# Designing a minibinder against an anaerobic ribonucleoside-triphosphate reductase-activating protein

The target is the anaerobic ribonucleoside-triphosphate reductase-activating protein from Straboviridae, or possibly one domain of it.

Target sequence: MNFDRIYNMDVVNGKGIRVVLFVTGCNHKCDGCYNKSTWNPRNGKPYTEETENELIRLLSNPHVDGLTLTGGDPFYRTNHPVLLKLLQRVRNELPGKNVWVWTGYTLEALQSDTERCKLLPFIDVLIDGKYEKIYRLRNRFAVRTISD

The binder is a miniprotein of 64 residues with two helices.

Starting sequence: PSEEEKKKAKNKVLDGIIDELKGILSTVEDIEDNSPPSPELDMIIYTLKKIILALVMETMKLMQ

Structure prediction before any mutation:
Amino acid sequence: MNFDRIYNMDVVNGKGIRVVLFVTGCNHKCDGCYNKSTWNPRNGKPYTEETENELIRLLSNPHVDGLTLTGGDPFYRTNHPVLLKLLQRVRNELPGKNVWVWTGYTLEALQSDTERCKLLPFIDVLIDGKYEKIYRLRNRFAVRTISD
Amino acid sequence: PSEEEKKKAKNKVLDGIIDELKGILSTVEDIEDNSPPSPELDMIIYTLKKIILALVMETMKLMQ
């Protein structure tokens, strides 16, 4: 897996104060996507054990509310297995931190995918597909936010 | 009589203020979730986040 950037103490990519991981790699090819540079999975920097340790360290700050996964697509084929390991580690080491994920997949498609569905139990808020529906997964309520 | 004790006392005050502002932020975010789009609420939320961030950065300086 490669990533474009990590933002520490981000205030615009979810509720509260976030650590944000921008991954690379996406197959959705949506018109008007402003992050086209993140579509190529070869772009960015290699995600390593050191990268993961840094994310955990940043998330350990008591004023950071959680982790946001965005950029290309966290559910892209080279991304989701690595991110599953990260999310398991966050749950085990930092259980008070919430997880927000932006994806081009719909929730229904993810639920039906035998590998990608494994991430869903670790996600608190999912913003899915082209419809930008918001789901609150870990609190056992699916809340759809459709623009007024 | 130490600089260390002064830094710890300042950090406790800052942490208390941060906690109170985070409570206010959470309340305003909940209001926005249950309201029609409001540029005024968006600006309030963004401003609160920036104030909280500035205070958090101040605590990090005192830990050096």

The site on the target comprises Met9 and Ile17, both in strands, and the loop residues Val11, Val12, Gly14, Lys15, Gly16, Asn61, Pro62, His63 and Asp65. Every structure and every verdict on binding here is computed, not measured.

Each variant mutates the working design, the best one so far, and is compared with it. We begin with the starting sequence, which cannot be placed reliably on the target.

## Methionine in place of Lys49

What happens with methionine in place of Lys49, in the binder's second helix?

Result: The mutation is computed to be unfavorable. It removes a positive charge but keeps a long, flexible side chain. Neither version has a dependable pose, so contacts cannot explain the loss.

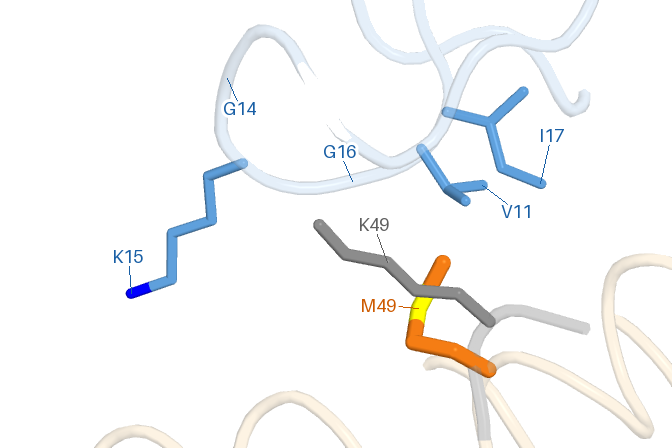
Methionine in place of Lys49 near target Val11, Gly14 and Lys15, with the old side chain gray, the new one orange and target residues blue. Here and below, any dashes link polar atoms that lie close in one sampled model; only those that persist from model to model count as bonds in the text.

## Isoleucine in place of Glu29, methionine in place of Val56

How does the binder fare with isoleucine in place of Glu29 in the first helix and methionine in place of Val56 in the second?

Result: This pair is computed to be unfavorable. One mutation removes a charge and the other lengthens a nonpolar side chain, but the pose remains uncertain and neither can be singled out.

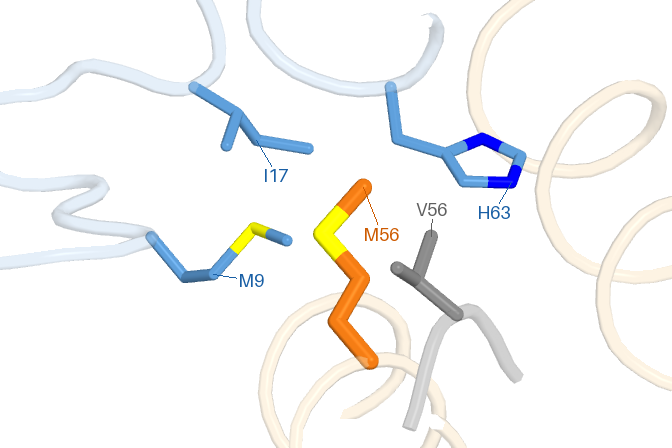
Methionine in place of Val56, with target Met9, Ile17 and His63.

## Asparagine in place of Asp15

Does asparagine in place of Asp15, in the first helix, make a difference?

Result: The computed effect is neutral. The uncharged amide forms a hydrogen bond to target His63, where the aspartate had no reliable placement. A new hydrogen bond need not mean a better design, and we keep the starting sequence.

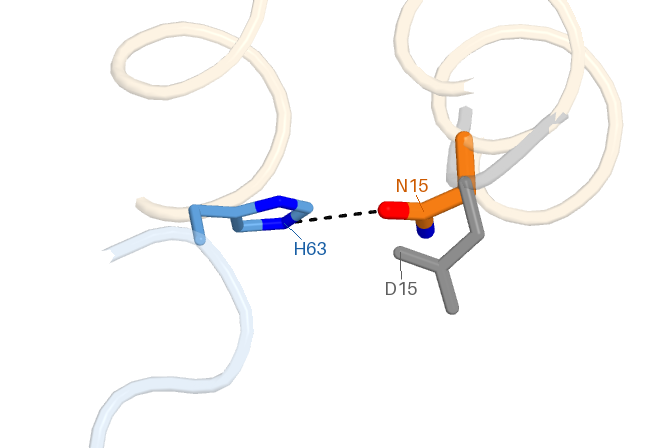
Asparagine in place of Asp15, with target His63.

## Threonine in place of Ile18

What about threonine in place of Ile18, also in the first helix?

Result: The mutation is computed to be strongly favorable, and this variant becomes the working design. The binder now has a well-defined pose, with Thr18 resting against target His63. Threonine is branched like isoleucine but smaller and more polar. Since the earlier pose was uncertain, we cannot tell whether the gain is local or reflects how the whole binder settles.

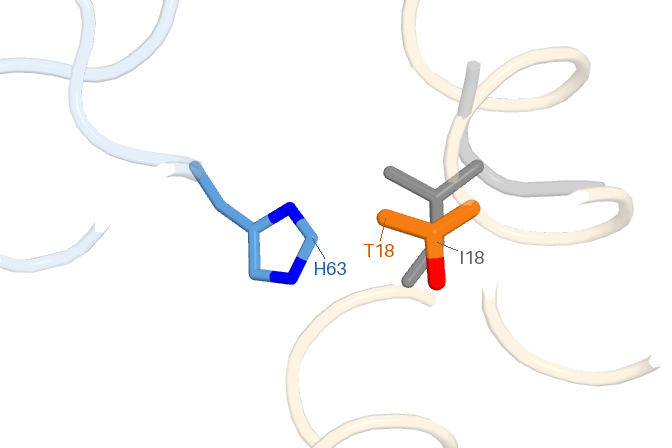
Threonine in place of Ile18, with target His63.

## Asparagine in place of Asp42

What follows from asparagine in place of Asp42, early in the second helix?

Result: Predicted binding is essentially unchanged, and the mutation is not kept. Neither side chain meets the target consistently, which may be why the lost charge matters little.

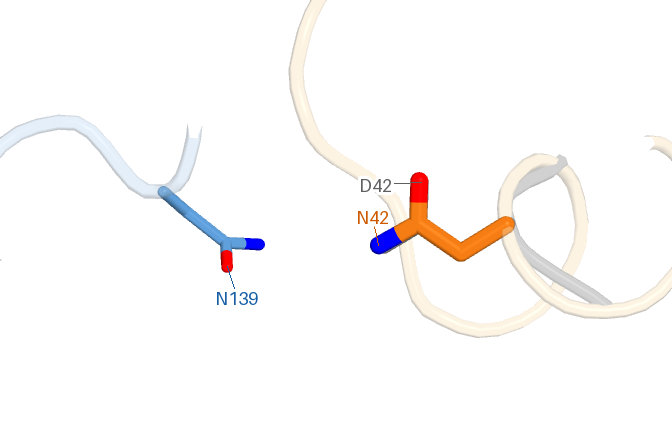
Asparagine in place of Asp42 near target Asn139, with the old binder laid onto the new pose.

## Histidine in place of Asp15, phenylalanine in place of Val56

How do histidine in place of Asp15 and phenylalanine in place of Val56 affect the design?

Result: Together they are computed to be strongly unfavorable. Asp15 had grazed target His63 and Val56 had nestled against target Ile17, but the variant has no trustworthy pose. A bulky ring may crowd the space that valine fits, though the histidine could also be responsible.

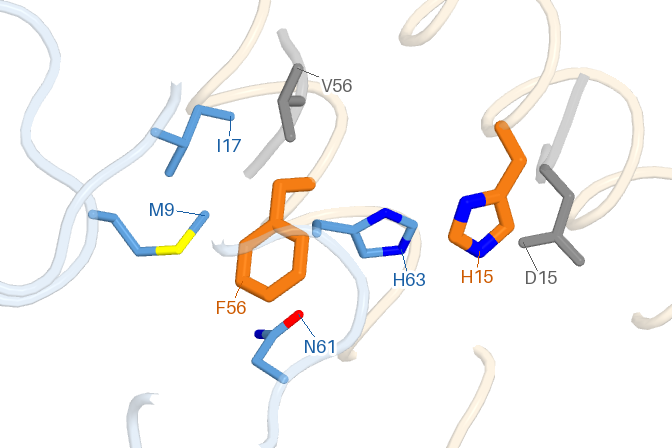
Phenylalanine in place of Val56 and histidine in place of Asp15, with target Met9, Ile17, Asn61 and His63, the variant laid onto the earlier pose.

## Threonine in place of Ser38

Does threonine in place of Ser38, in the loop between the helices, matter?

Result: It is computed to be neutral. The mutation adds only a methyl group, and neither residue holds a contact with the target. The working design keeps serine.

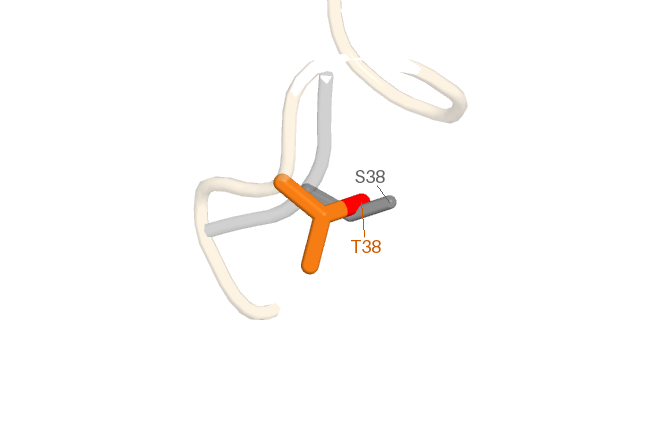
Threonine in place of Ser38, the old binder laid onto the new pose, with no target residue close enough to draw.

## Glutamate in place of Lys22, isoleucine in place of Leu53, asparagine in place of Met60

Now take glutamate in place of Lys22 in the first helix, with isoleucine in place of Leu53 and asparagine in place of Met60 in the second. What do you expect?

Result: The combination is computed to be highly unfavorable, and the pose becomes unreliable. Lys22 had lain against target Ile17 and His63, hydrogen-bonded to the His63 backbone and formed a salt bridge with target Asp65. Glutamate would be expected to repel that aspartate.

Leu53 had covered target Met9 and Val11, and Met60 had met target Met9 and His63. Different branching and a short polar amide could each spoil that packing, so all three mutations are suspects.

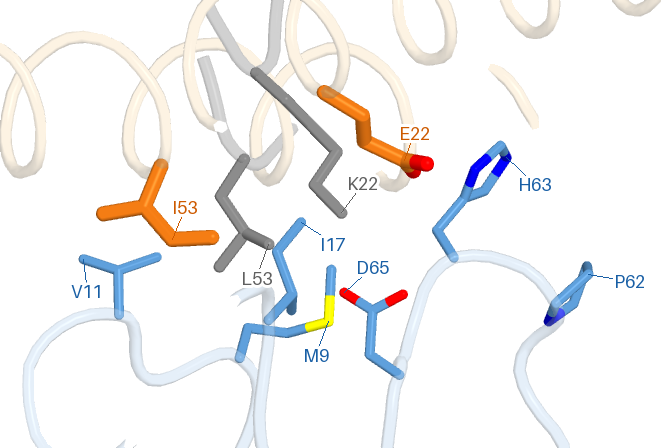
Glutamate in place of Lys22 and isoleucine in place of Leu53, with target Met9, Val11, Ile17, His63 and Asp65.

## Glutamine in place of Pro1, lysine in place of Glu4

What comes of glutamine in place of Pro1, at the binder's tip, and lysine in place of Glu4, in the first helix?

Result: The prediction hardly moves, so neither is kept. Neither position engages the target, even with the charge at 4 reversed. Binder Leu53 picks up a contact with target Ile17, to no evident benefit.

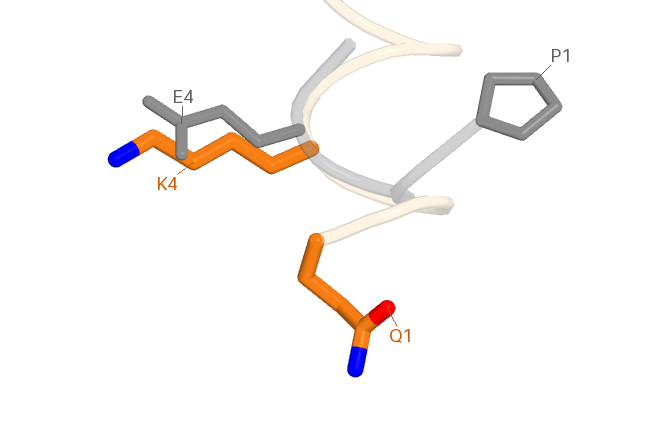
Glutamine in place of Pro1 and lysine in place of Glu4, the old binder laid onto the new pose, with no target residue close enough to draw.

## Glutamine in place of Lys50

How does glutamine in place of Lys50, in the second helix, compare?

Result: The two are computed to be about equal, and lysine stays. It skims target Val11, while glutamine skims both Val11 and Val12. Such glancing contact suggests a rim position whose charge matters little.

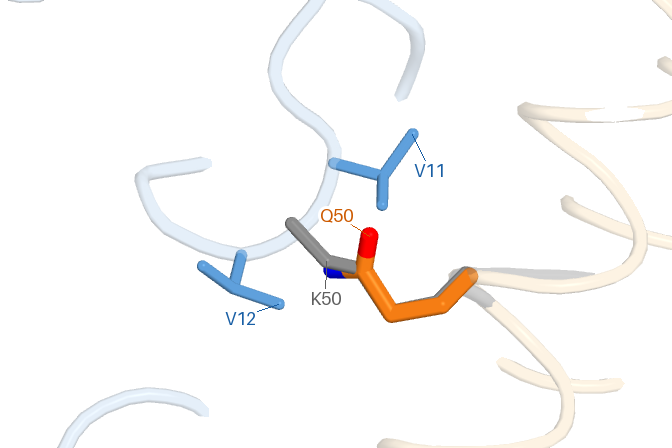
Glutamine in place of Lys50 near target Val11 and Val12, with the old binder laid onto the new pose.

## Isoleucine in place of Thr18, threonine in place of Ser38 and of Ile44

What if we combine isoleucine in place of Thr18, threonine in place of Ser38 and, in the second helix, threonine in place of Ile44?

Result: The set is computed to be favorable, and all three carry forward. Ile18 leans on target His63 just as Thr18 did, so that contact does not require threonine. Positions 38 and 44 have no lasting contact with the target before or after. The contacts do not explain the gain, and no single mutation earns the credit.

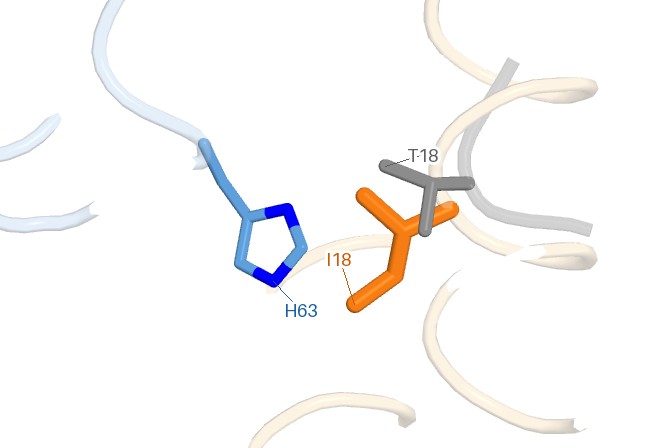
Isoleucine in place of Thr18, with target His63.

## Asparagine in place of Asp42, glutamine in place of Met63

What is the effect of asparagine in place of Asp42 together with glutamine in place of Met63, in the binder's tail?

Result: Computed to be favorable, this variant becomes the working design. Asp42 had brushed target Arg138, Asn139 and Arg140, and Asn42 gives up those light contacts. Binder Gln63 just reaches target His63, as the methionine did. Nothing here accounts for the improvement. Asn42 alone was neutral earlier, but that was in a different background.

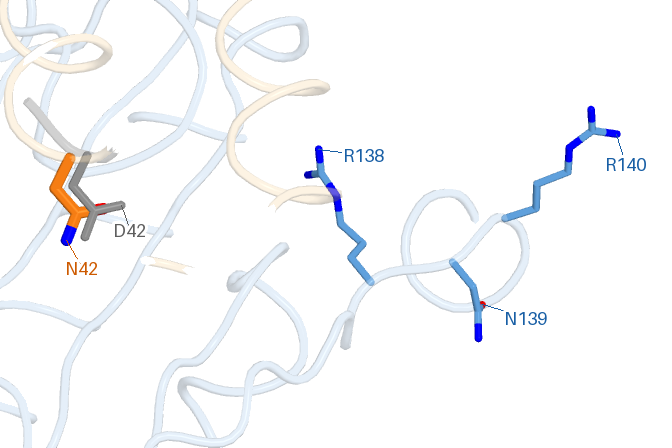
Asparagine in place of Asp42, with target Arg138, Asn139 and Arg140.

## Isoleucine in place of Lys22, glutamate in place of Asp33

How do isoleucine in place of Lys22 and glutamate in place of Asp33, both in the first helix, turn out?

Result: They are computed to be very unfavorable. Glu33 preserves the salt bridge that Asp33 made with target Lys15. Ile22 still touches target Ile17 but, lacking an amino group, loses the hydrogen bond to the target's His63 backbone and the salt bridge with Asp65. Binder Val56 also parts from Ile17. The lost lysine is the likelier cause, though it is not tested alone.

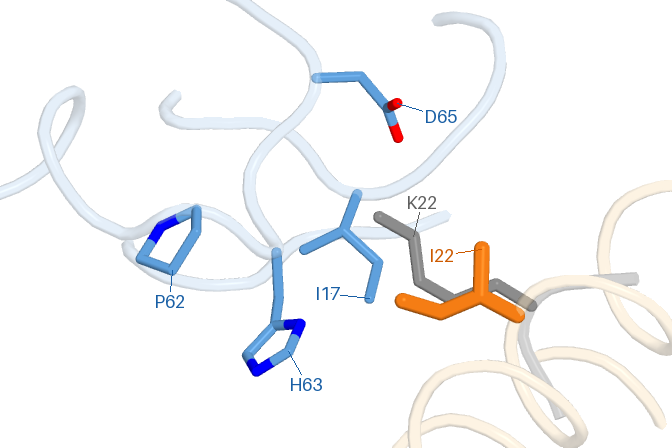
Isoleucine in place of Lys22, with target Ile17, Pro62, His63 and Asp65.

## Phenylalanine in place of Lys22, glutamine in place of Glu29

And phenylalanine in place of Lys22, with glutamine in place of Glu29?

Result: This pairing is computed to be strongly unfavorable, leaving no credible pose. An aromatic ring cannot reproduce lysine's bonds to target His63 and Asp65. Glu29 had lain along target Lys15 and hydrogen-bonded to the backbone of target Gly16, so neutralizing it may contribute too.

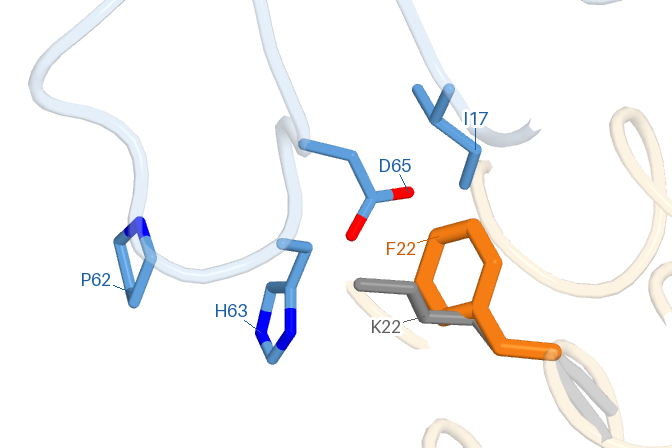
Phenylalanine in place of Lys22, with target Ile17, His63 and Asp65, the variant laid onto the earlier pose.

## Aspartate in place of Glu29, asparagine in place of Lys50, valine in place of Leu53

What happens with aspartate in place of Glu29, asparagine in place of Lys50 and valine in place of Leu53?

Result: The shortened side chains are computed to be very unfavorable, although most contacts survive. Asp29 retains those with target Lys15 and Gly16, and Asn50 still grazes target Val11. Val53 keeps target Met9 and Val11 and, along with binder Leu25, gains Ile17. Binder Met60, however, loses Met9. Smaller residues may shift how the helices sit, but the contacts explain little of so large a drop.

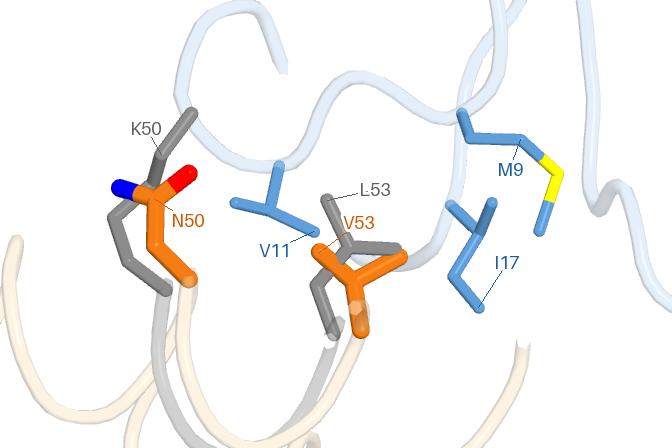
Valine in place of Leu53 and asparagine in place of Lys50, with target Met9, Val11 and Ile17.

## Asparagine in place of Asp15, isoleucine in place of Thr44, methionine in place of Gln63

How does the design respond to asparagine in place of Asp15, isoleucine in place of Thr44 and methionine in place of Gln63?

Result: The change is computed to be strongly unfavorable. Asn15 turns a light touch on target His63 into a hydrogen bond, binder Met63 no longer reaches that histidine, and position 44 remains uninvolved.

Elsewhere, binder Lys49 gains hydrogen bonds to the backbone of target Val11 and Gly14, and Lys22 settles against His63. But Lys22 and Val56 both leave target Ile17, and Leu25 leaves target Gly16. The new bonds apparently do not repay the lost packing, though we cannot say which mutation drives the shift.

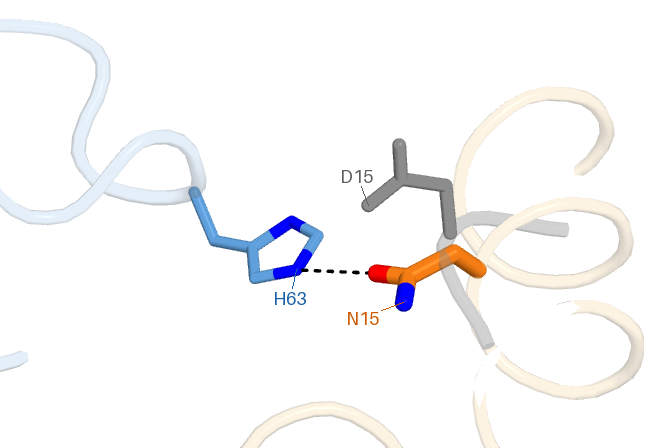
Asparagine in place of Asp15, with target His63.

## The final design

The best design carries threonine in place of Ser38 and of Ile44, asparagine in place of Asp42 and glutamine in place of Met63. Its modelled interface is confident, and its predicted binding is far better than at the start. Yet none of these four residues makes a firm contact with the target, so their effect may be indirect.

Final sequence: PSEEEKKKAKNKVLDGIIDELKGILSTVEDIEDNSPPTPELNMTIYTLKKIILALVMETMKLQQ

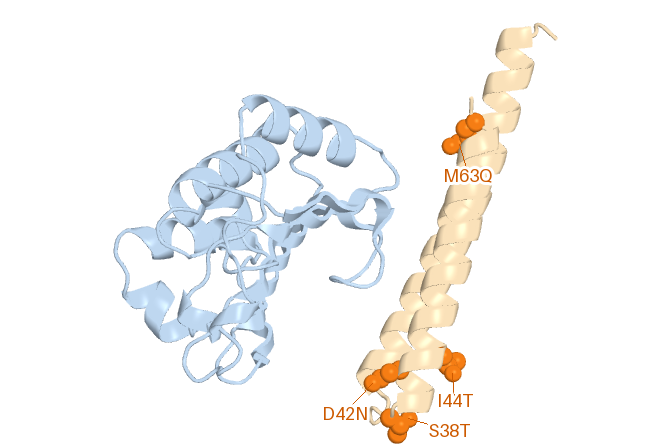
The final complex, with the target pale blue, the binder pale orange and side chains that differ from the start as orange spheres.

## What this target wants from a binder

On the binder's first helix, the predictions favor lysine at 22, whose chain lies against target Ile17 while its amino group reaches the His63 backbone and Asp65. Position 18 accepts isoleucine or threonine against target His63, and Leu25 covers target Gly16. Acidic Glu29 and Asp33 suit the target's Lys15 and Gly16 loop.

On the second helix, they favor nonpolar surfaces: Tyr46 on target Val12, the chain of Lys49 on Val11, Leu53 on Met9 and Val11, Val56 on Ile17, Met57 on Met9, and Met60 on Met9 and His63.

The predictions argue against replacing Lys22 or Glu29, enlarging Val56 or putting isoleucine or valine at 53, although each of these was tried only alongside other mutations. They give no reward for an extra hydrogen bond from position 15, and they favor keeping the packing on target Ile17 and Met9 intact.